Antibody Fv substitutions against a glutaredoxin

The target is glutaredoxin from Eubacteriaceae: MKVQKAELYTWPTCPYCKRAKGLLDQLQIPYTDHDIWGQDDQKQALIEKTGQTTVPYVFLNDKFVGGCDDLFTLYESEGLE

The starting Fv, numbered sequentially along each of its heavy and light chains, is: VH: QVQLQESGPGLVKPSETLSLTCTVSGFSVRSYAVHWVRQAPGKGLEWLGVIDPMGTTDYNTPFTSRLTISVDTSKNQFSLKLSSVTAADTAVYYCARDSEEAFDHWGQGTLVTVSS VL: EIVLTQSPDFQSVTPKEKVTITCRASQSVGKFLHWYQQKPDQSPKLLIKHASELQSGIPSRFSGSGSGTDFTLTINSLEAEDAATYYCQQVGSDPLTFGQGTKLEIK

Modelled complex:
């Protein structure tokens, strides 16, 4: 999969957020990291949009991919560049 | 079916290195992180550390100077080495798969006794 | 480090009764709280993930609730096979931590 835009919604202490960012860093894929710690309105909007209740929220090319596991599964199955 | 199995010596002398392997099957080591957890006899669970599919490790603070976790993807094996052991390191050692942030499958555990 | 404090440490219970175990986190973990069951001489078994999601294959008499700092595991109509030690776990912050455990015995 060719990644032209990557956006993550995270909180600072989350090990799964760090793991997802670590994958993108190793692949040299630039991303925007949105810290949503304590941002209840943003978190609720993400829950309503995606159905996912936990960080990270990963969007590639404006499409919701999922969380940390989903990003790694996508990388294993399709690759990311 | 997902399986994990720990193996290694049951007895280790003080000051030596505890060395364990975790052999896995039924899932891709390239998609799931694996954690190590221990439990002293009669005590609770203590998280030791994790290795992710890219080989990045993270260790619980008391173990950062003594613990090494690694993976051999060609053998479907994870390894744990804990150096400079004492009697306080006597425990059952588990490996567990990380799926959706939870440890959904665990090995049976292996008891390691540190004794002279 | 986030400390998880369970209550009670120990409870002797009668079959068919409702059992409630609590877990309190020293800081918010959101929904990053899981519950495990461990029977004597066995490895832990995942029961509930993300505070309230029942793991596949776990009986529906088990349920979980809570978010943030206060969490509850409930066993409706206790069965004899539910005698075990129960642990909560947080994964919202490094290092990952477990509660001290709650031991349930059959009366």
């Amino acid at each position: 999969m060719k990644v032209q835009k990557a956006e993550l919604y995270t909180w600072p202490t989350c090990p799964y957020c760090k793991r997802a960012k670590g994958l993108l860093d190793q692949l040299q894929i630039p991303y925007t990291d949105h810290d949503i710690w304590g941002q209840d309105d943003q978190k609720q909007a993400l829950i309503e949009k995606t159905g996912q209740t936990t960080v990270p929220y990963v969007f590639l090319n404006d499409k919701f991919v999922g969380g940390c596991d989903d990003l790694f599964t996508l990388y294993e199955s399709e690759g990311l560049e | 079916q997902v399986q994990l199995q720990e193996s290694g010596p049951g007895l280790v002398k003080p000051s030596e290195t505890l060395s364990l392997t975790c052999t896995v099957s039924g899932f891709s080591v390239r998609s799931y992180a694996v954690h190590w957890v221990r439990q002293a006899p009669g005590k609770g669970l203590e998280w030791l550390g994790v290795i992710d599919p890219m080989g990045t490790t993270d260790y619980n603070t008391p173990f950062t100077s003594r613990l090494t976790i690694s993976v051999d993807t060609s053998k479907n094996q994870f390894s744990l080495k804990l150096s400079s052991v004492t009697a306080a390191d006597t425990a059952v050692y588990y490996c567990a798969r990380d799926s959706e942030e939870a440890f959904d499958h665990w090995g049976q555990g292996t008891l390691v006794t540190v004794s002279s | 480090e986030i400390v998880l404090t369970q209550s009670p440490d120990f409870q002797s219970v009668t079959p068919k009764e409702k059992v409630t175990i609590t877990c309190r986190a020293s800081q918010s973990v959101g929904k990053f709280l899981h519950w495990y069951q461990q029977k004597p001489d066995q490895s832990p078994k995942l029961l509930i993930k993300h505070a309230s999601e029942l793991q596949s294959g776990i009986p529906s008499r088990f349920s979980g609730s809570g978010s943030g700092t206060d969490f509850t595991l409930t066993i409706n109509s206790l069965e004899a096979e539910d005698a075990a030690t129960y642990y909560c776990q947080q994964v919202g912050s490094d290092p990952l931590t477990f509660g001290q455990g709650t031991k349930l015995e059959i009366k």

All structures and binding outcomes here are computed predictions, and none has been checked by experiment.

1. Light Gly92 only grazes target Trp11, Thr13, Cys14 and Pro15. With light G92A, is binding to the target tightened or loosened? Prediction: Loosened, by the look of it. Alanine brushes the same residues, so the contacts do not explain the decline. The starting design remains the baseline, the best design so far and the one on which the next step is made.

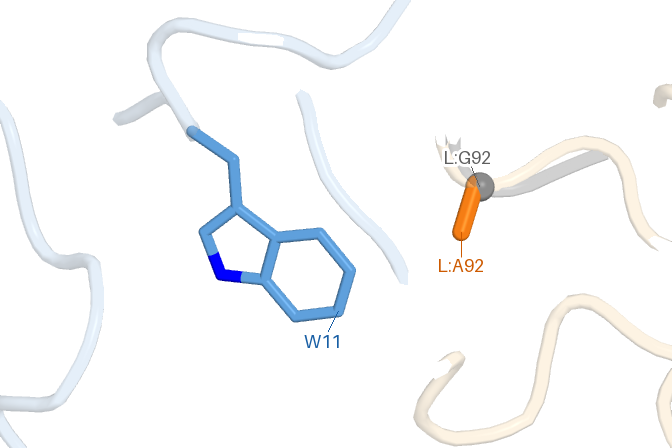
Light G92A is shown near target Trp11, with the old side chain in gray, the new one in orange and the target in blue. In every panel, a dashed line is a polar contact in that particular model; the text goes by what most predictions agree on, which may be fewer bonds.

2. Heavy Ser99 is in marginal contact with target Asp69, and heavy Glu101 rests against target Tyr16. If we introduce heavy S99K and E101S, should we expect the binder to improve? Prediction: Yes, improvement is expected. Both new residues keep the old contacts, while heavy Tyr32 now meets target Asp69 and heavy Met54 meets target Gly22. A less negative loop may suit the acidic Asp69, though neither substitution can be credited alone. Both enter the baseline.

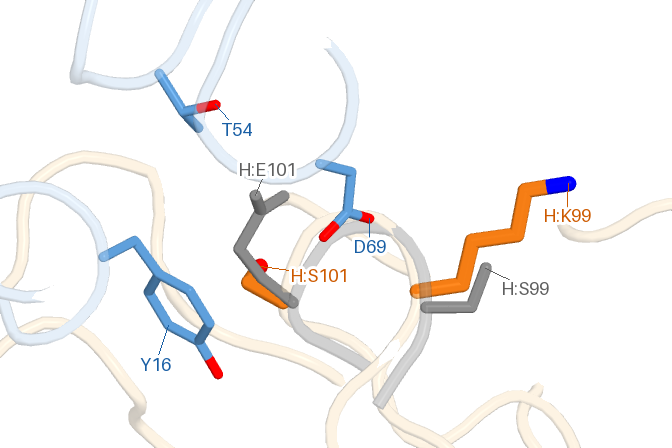
Heavy E101S and S99K are shown with target Tyr16, Thr54 and Asp69.

3. Heavy Ser101 now lies against target Tyr16, and light Gly30 skims target Trp11. What do heavy S101F and light G30L together do to binding? Prediction: They weaken it greatly. The variant has no reliable placement on the target, so its contacts cannot be read. One or both of the bulky side chains may lack room. The baseline is unchanged.

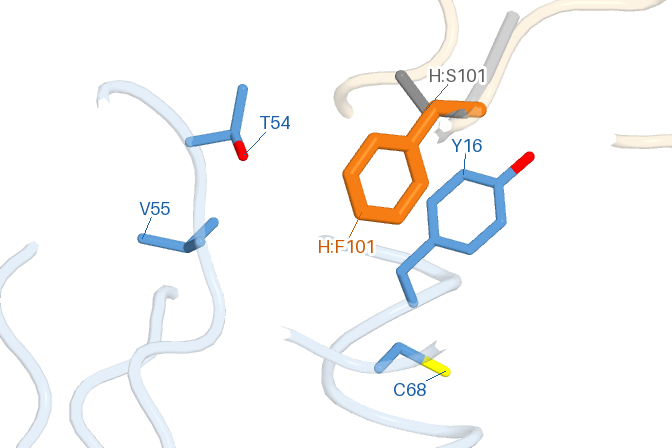
Heavy S101F is shown with target Tyr16, Thr54, Val55 and Cys68.

4. Heavy Ser31 hydrogen-bonds to target Glu76, and heavy Asp52 sits against target Arg19. Is the variant with heavy S31T and D52Y going to bind the target worse? Prediction: Yes, far worse. Heavy Thr31 keeps the hydrogen bond and adds contact with target Phe72 and Thr73. Heavy Tyr52 still meets the arginine, but heavy Met54 leaves target Gly22. Replacing a small acid with a large neutral ring beside a positive charge is a plausible cost, though this step does not separate the substitutions. Neither is kept.

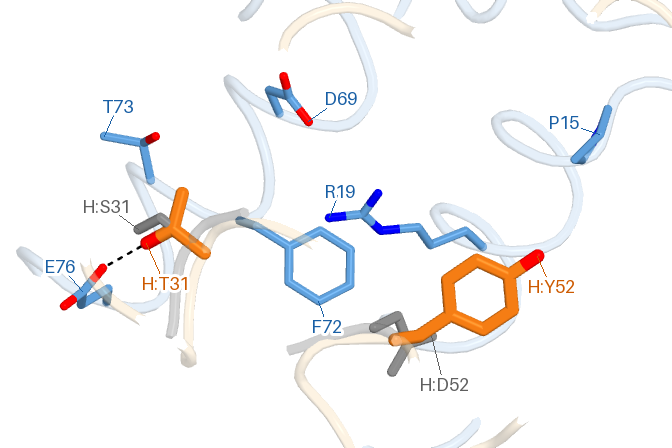
Heavy S31T and D52Y are shown with target residues including Arg19, Phe72, Thr73 and Glu76.

5. Light Phe32 nestles among target Trp11, Cys14, Thr54 and Val55. Light Val91 leans on target Tyr16, and light Leu96 just reaches target Pro15 and Tyr16. Does combining light F32P, V91I and L96N raise binding? Prediction: It doesn't; it lowers it sharply. No dependable model of the complex emerges. Losing the broad aromatic surface of the phenylalanine is a likely cause, although the other substitutions may contribute. The baseline stands.

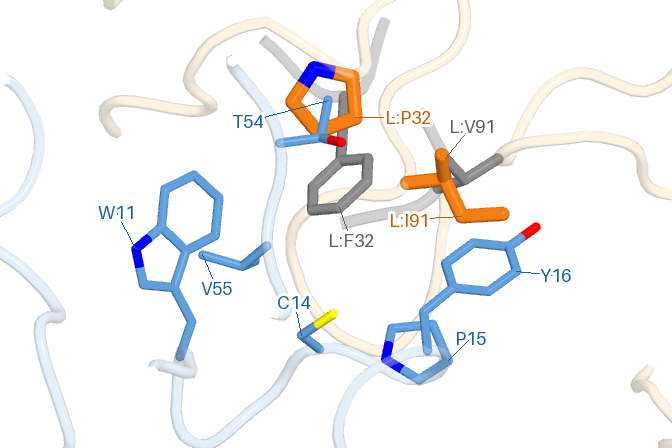
Light F32P and V91I are shown with target Trp11, Cys14, Pro15, Tyr16, Thr54 and Val55.

6. Heavy Ala33 grazes target Arg19, heavy Glu100 makes a backbone hydrogen bond with target Asp69, and light His50 rests on target Thr54. If heavy A33L, heavy E100N and light H50T go into the binder, is the complex more or less stable? Prediction: About equally stable. Heavy Leu33 fits against target Tyr16 and Arg19, heavy Asn100 keeps the backbone bond, and light Thr50 hardly reaches target Thr54. Target Arg19 switches its salt bridge from heavy Asp98 to heavy Asp52 and gains a backbone hydrogen bond with heavy Thr56. Heavy Met54 loses target Gly22 and Phe72, and heavy Asp52 picks up the latter. Gains and losses seem to cancel, and the baseline stays.

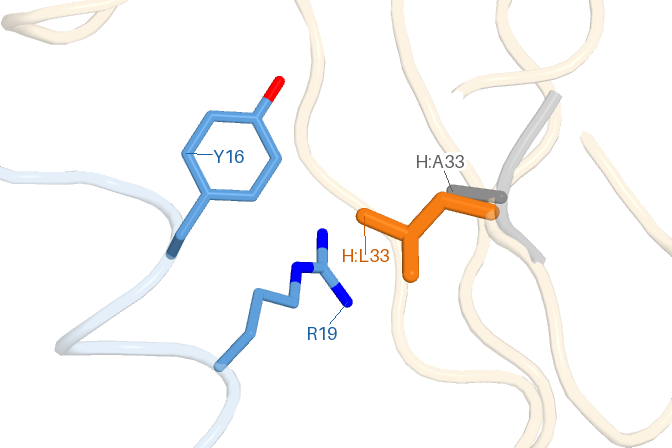
Heavy A33L is shown with target Tyr16 and Arg19.

7. Heavy Glu100 engages target Asp69 through a backbone hydrogen bond. With heavy E100L, is binding tightened or loosened? Prediction: Much loosened, by the look of it. The binder cannot be placed with confidence. Leucine has the same backbone groups, which points to the side chain. Since asparagine is tolerated alongside the other substitutions in step 6, the position may need a polar residue. Glutamate stays.

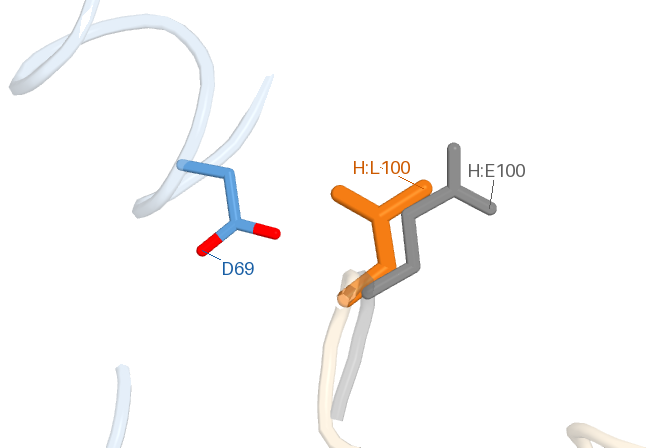
Heavy E100L is shown near target Asp69, with the variant laid onto the baseline's pose.

8. Light Val91 sits against target Tyr16. If we introduce light V91T, should we expect the binder to improve? Prediction: Yes, expect an improvement. Threonine keeps that contact, light Phe32 now also reaches target Tyr16, and light Lys31 settles against target Thr53. Threonine has nearly the shape of valine, with a hydroxyl replacing a methyl, which may suit the partly polar tyrosine and let nearby residues draw closer. This variant becomes the baseline.

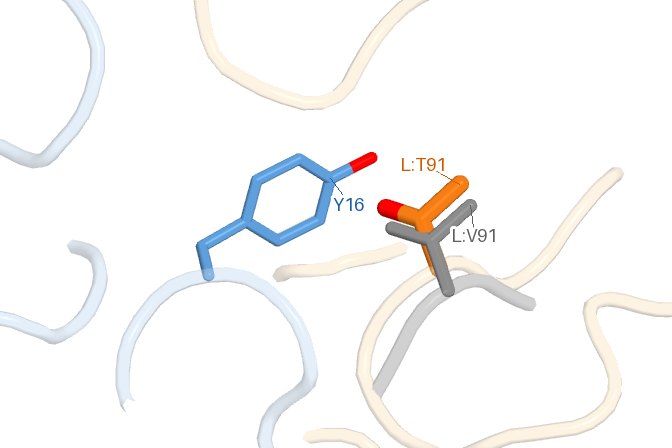
Light V91T is shown with target Tyr16.

9. Heavy Asp58 has no lasting contact with the target, heavy Ser101 rests on target Tyr16, and light Gly92 skims target Trp11, Thr13, Cys14 and Pro15. What do heavy D58E, heavy S101E and light G92A do to binding? Prediction: They strengthen it. The restored heavy Glu101 keeps the tyrosine contact and hydrogen-bonds to target Thr54. Heavy Glu58 remains unengaged, and light Ala92 no longer brushes target Trp11. The longer reach of Glu101 may help, but its share is not isolated. Light G92A, unfavorable alone in step 1, may be outweighed here or act differently in this setting. All three join the baseline.

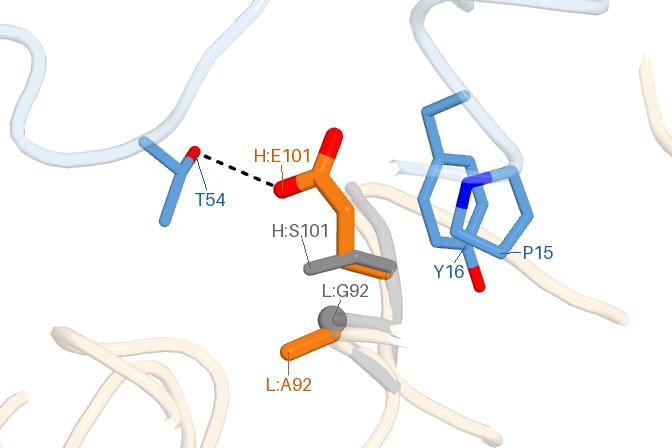
Light G92A and heavy S101E are shown with target Pro15, Tyr16 and Thr54.

10. Heavy Lys99 only just reaches target Asp69, and light His50 lies against target Thr54. Is the variant with heavy K99H and light H50N going to bind worse? Prediction: Yes, much worse. Both replacements keep those contacts, but light Lys31 loses target Thr53. That small change hardly explains so large a fall. Histidine is mostly neutral, so losing a positive charge near target Asp69 may matter, as may losing the ring at light position 50. Neither substitution is kept.

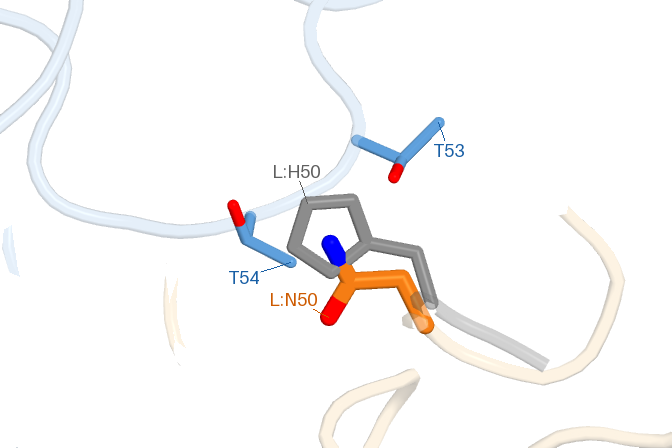
Light H50N is shown with target Thr53 and Thr54.

11. Heavy Ser28 hydrogen-bonds to Glu76, on a target helix. Does heavy S28D raise binding? Prediction: It doesn't; it lowers it steeply. Aspartate puts a negative charge beside the glutamate in place of the hydrogen bond. Heavy Ser31 also loses its bond to that glutamate, and heavy Glu101 its bond to target Thr54. Repulsion probably shifts the binder, and moving heavy Asp98 away from the like-charged target Asp69 does not compensate. Serine stays.

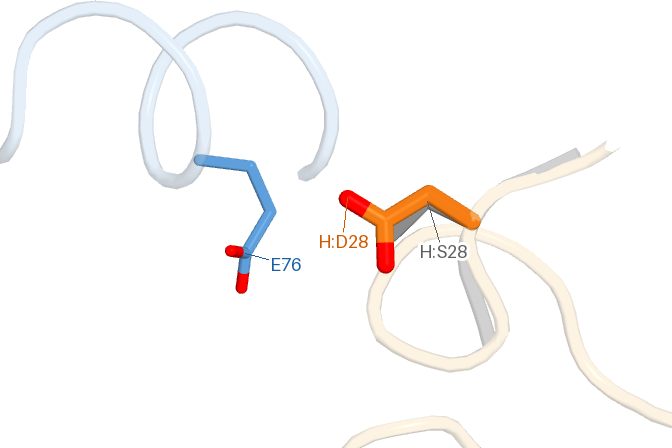
Heavy S28D is shown with target Glu76.

12. Heavy Ala33 grazes target Arg19, heavy Pro53 rests on target Phe72, and light Phe32 spans target Trp11, Cys14, Tyr16, Thr54 and Val55. If heavy A33V, heavy P53Y and light F32W go into the binder, is the complex more or less stable? Prediction: Far less stable. The modelled arrangement is too uncertain to yield contacts. Each substitution adds bulk, so crowding is plausible. Heavy position 33 accommodates leucine in step 6, making the new aromatic residues the likelier culprits. None is carried forward.

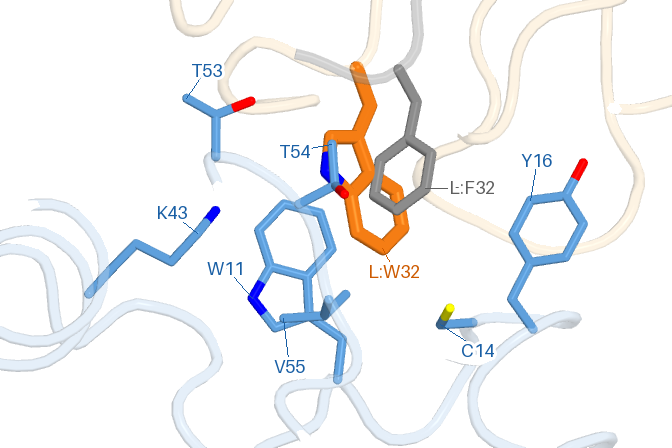
Light F32W is shown with target residues including Trp11, Cys14, Tyr16, Thr54 and Val55.

13. Heavy Ser31 touches target Thr73 and hydrogen-bonds to target Glu76, while heavy Glu101 touches target Tyr16 and hydrogen-bonds to target Thr54. With heavy S31Y and E101Y, is binding tightened or loosened? Prediction: Greatly loosened, it appears. Heavy Tyr31 lies against target Glu76 without bonding to it, and heavy Ser28 loses its bond there too. Heavy Tyr101 contacts both former partners, trading the threonine bond for a backbone hydrogen bond with target Tyr16. Heavy Arg30 and Met54 gain contact with target Glu76 and Gln26, respectively, but the added packing seems a poor exchange for the lost bonds. The baseline holds.

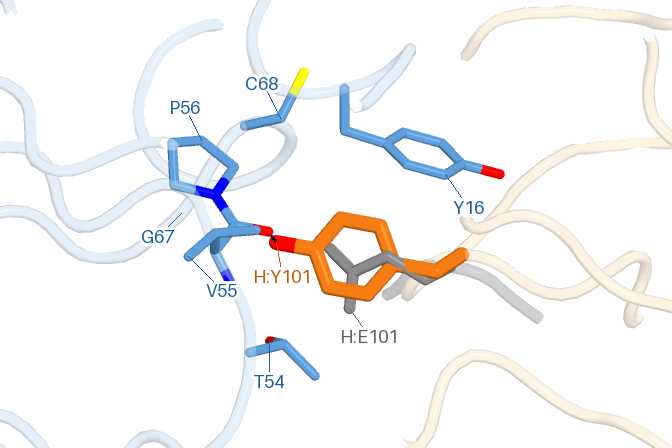
Heavy E101Y is shown with target Tyr16, Thr54, Val55, Pro56, Gly67 and Cys68.

14. Heavy Asp52 lies against target Arg19. If we introduce heavy D52Y alone, should we expect the binder to improve? Prediction: No, expect a large decline. There is no trustworthy bound arrangement. The tyrosine is damaging by itself here, so it may also account for the fall in step 4. A small acidic side chain probably suits the arginine in both size and charge. Aspartate stays.

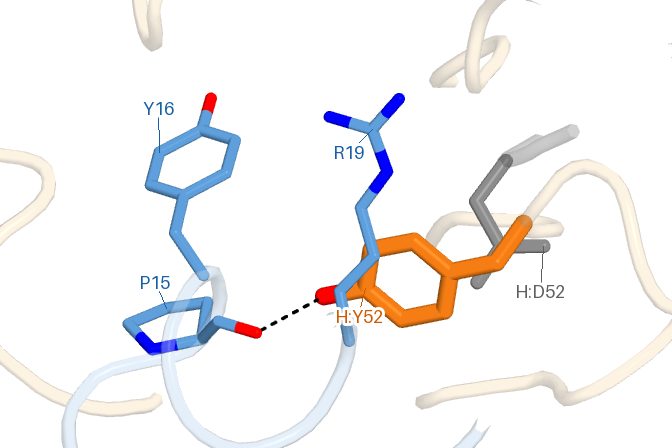
Heavy D52Y is shown with target Pro15, Tyr16 and Arg19.

15. Heavy Ser31 engages target Thr73 and Glu76, light Thr91 rests on target Tyr16, and light Ser93 skims target Thr13 and Pro15. What do heavy S31Q, light T91M and light S93N do to binding? Prediction: They weaken it severely. Heavy Gln31 hydrogen-bonds to target Thr73 but gives up Glu76. Light Met91 keeps the tyrosine contact, light Asn93 hydrogen-bonds to target Thr13, and light Asp94 forms a salt bridge with target Lys18. However, heavy Glu101 loses its bond to target Thr54, and light Lys31 leaves target Thr53. The lost interactions may matter more than the new ones, though no single substitution can be blamed. All are dropped.

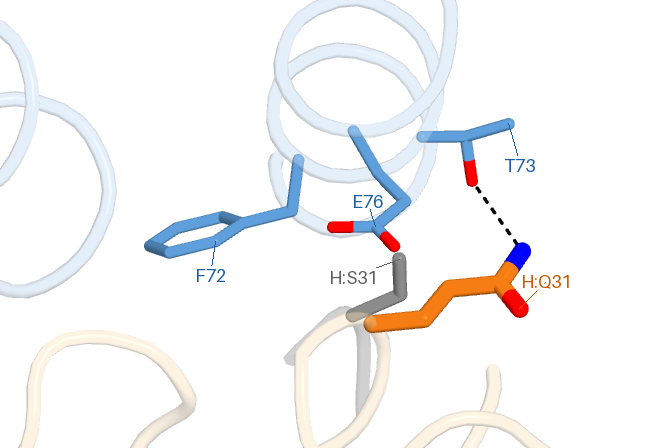
Heavy S31Q is shown with target Phe72, Thr73 and Glu76.

16. Heavy Ser31 sits against target Thr73 and hydrogen-bonds to target Glu76. Is the heavy S31R variant going to bind the target worse? Prediction: No, about equally. Arginine contacts both residues and forms a salt bridge with the glutamate, while heavy Glu101 loses its bond to target Thr54. That loss, or the cost of ordering a long, flexible side chain, may offset the charge pairing. The baseline keeps serine.

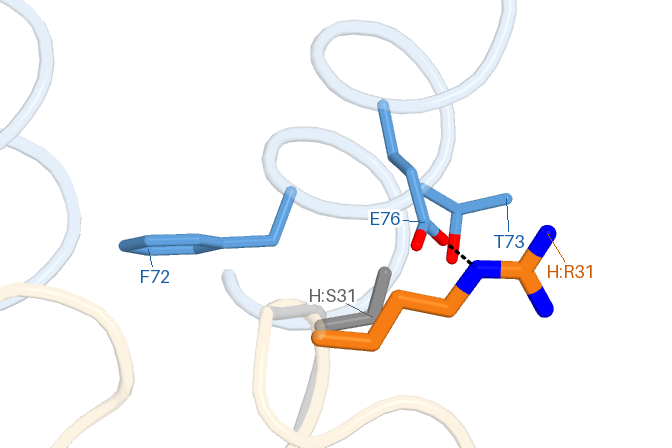
Heavy S31R is shown with target Phe72, Thr73 and Glu76.

The best design overall is the baseline from step 9, which is predicted to bind far better than the start. It carries heavy D58E and S99K and light V91T and G92A, with heavy position 101 back at its original glutamate.

Its sequence is: VH: QVQLQESGPGLVKPSETLSLTCTVSGFSVRSYAVHWVRQAPGKGLEWLGVIDPMGTTEYNTPFTSRLTISVDTSKNQFSLKLSSVTAADTAVYYCARDKEEAFDHWGQGTLVTVSS VL: EIVLTQSPDFQSVTPKEKVTITCRASQSVGKFLHWYQQKPDQSPKLLIKHASELQSGIPSRFSGSGSGTDFTLTINSLEAEDAATYYCQQTASDPLTFGQGTKLEIK

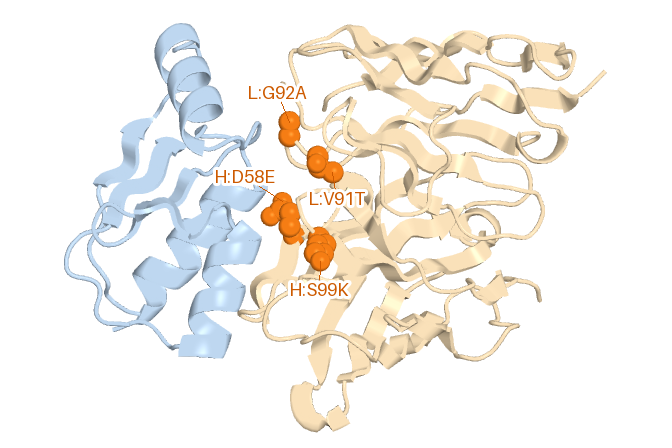
The whole final complex is shown with the target in pale blue, the binder in pale orange and the side chains that differ from the start as orange spheres.

What does this target want from a binder? Around target Tyr16, the predictions favor close packing with polar groups alongside. Light Phe32 spreads its ring over the tyrosine and the neighboring target loops, light Thr91 does better than valine, and heavy Asp98 and Glu101 hydrogen-bond to target Tyr16 and Thr54, respectively. Light Lys31 and His50 cover target Thr53 and Thr54, while heavy Pro53 and Met54 offer nonpolar surface to the target helices at Leu23 and Phe72.

At the charged sites, the predictions favor small acids, heavy Asp52 and Asp98, beside target Arg19. Near target Asp69 they favor a polar residue at heavy position 100 and probably lysine at heavy position 99, though the lysine is never tested alone. Target Glu76 is best served by hydrogen-bond donors at heavy positions 28 and 31, where serine suffices and arginine at 31 does about as well.

The predictions argue against an acid at heavy position 28, tyrosine at heavy position 52 and leucine at heavy position 100. With less certainty, because the substitutions come in groups, they also discourage replacing light Phe32 or placing aromatic rings at heavy positions 31, 53 and 101.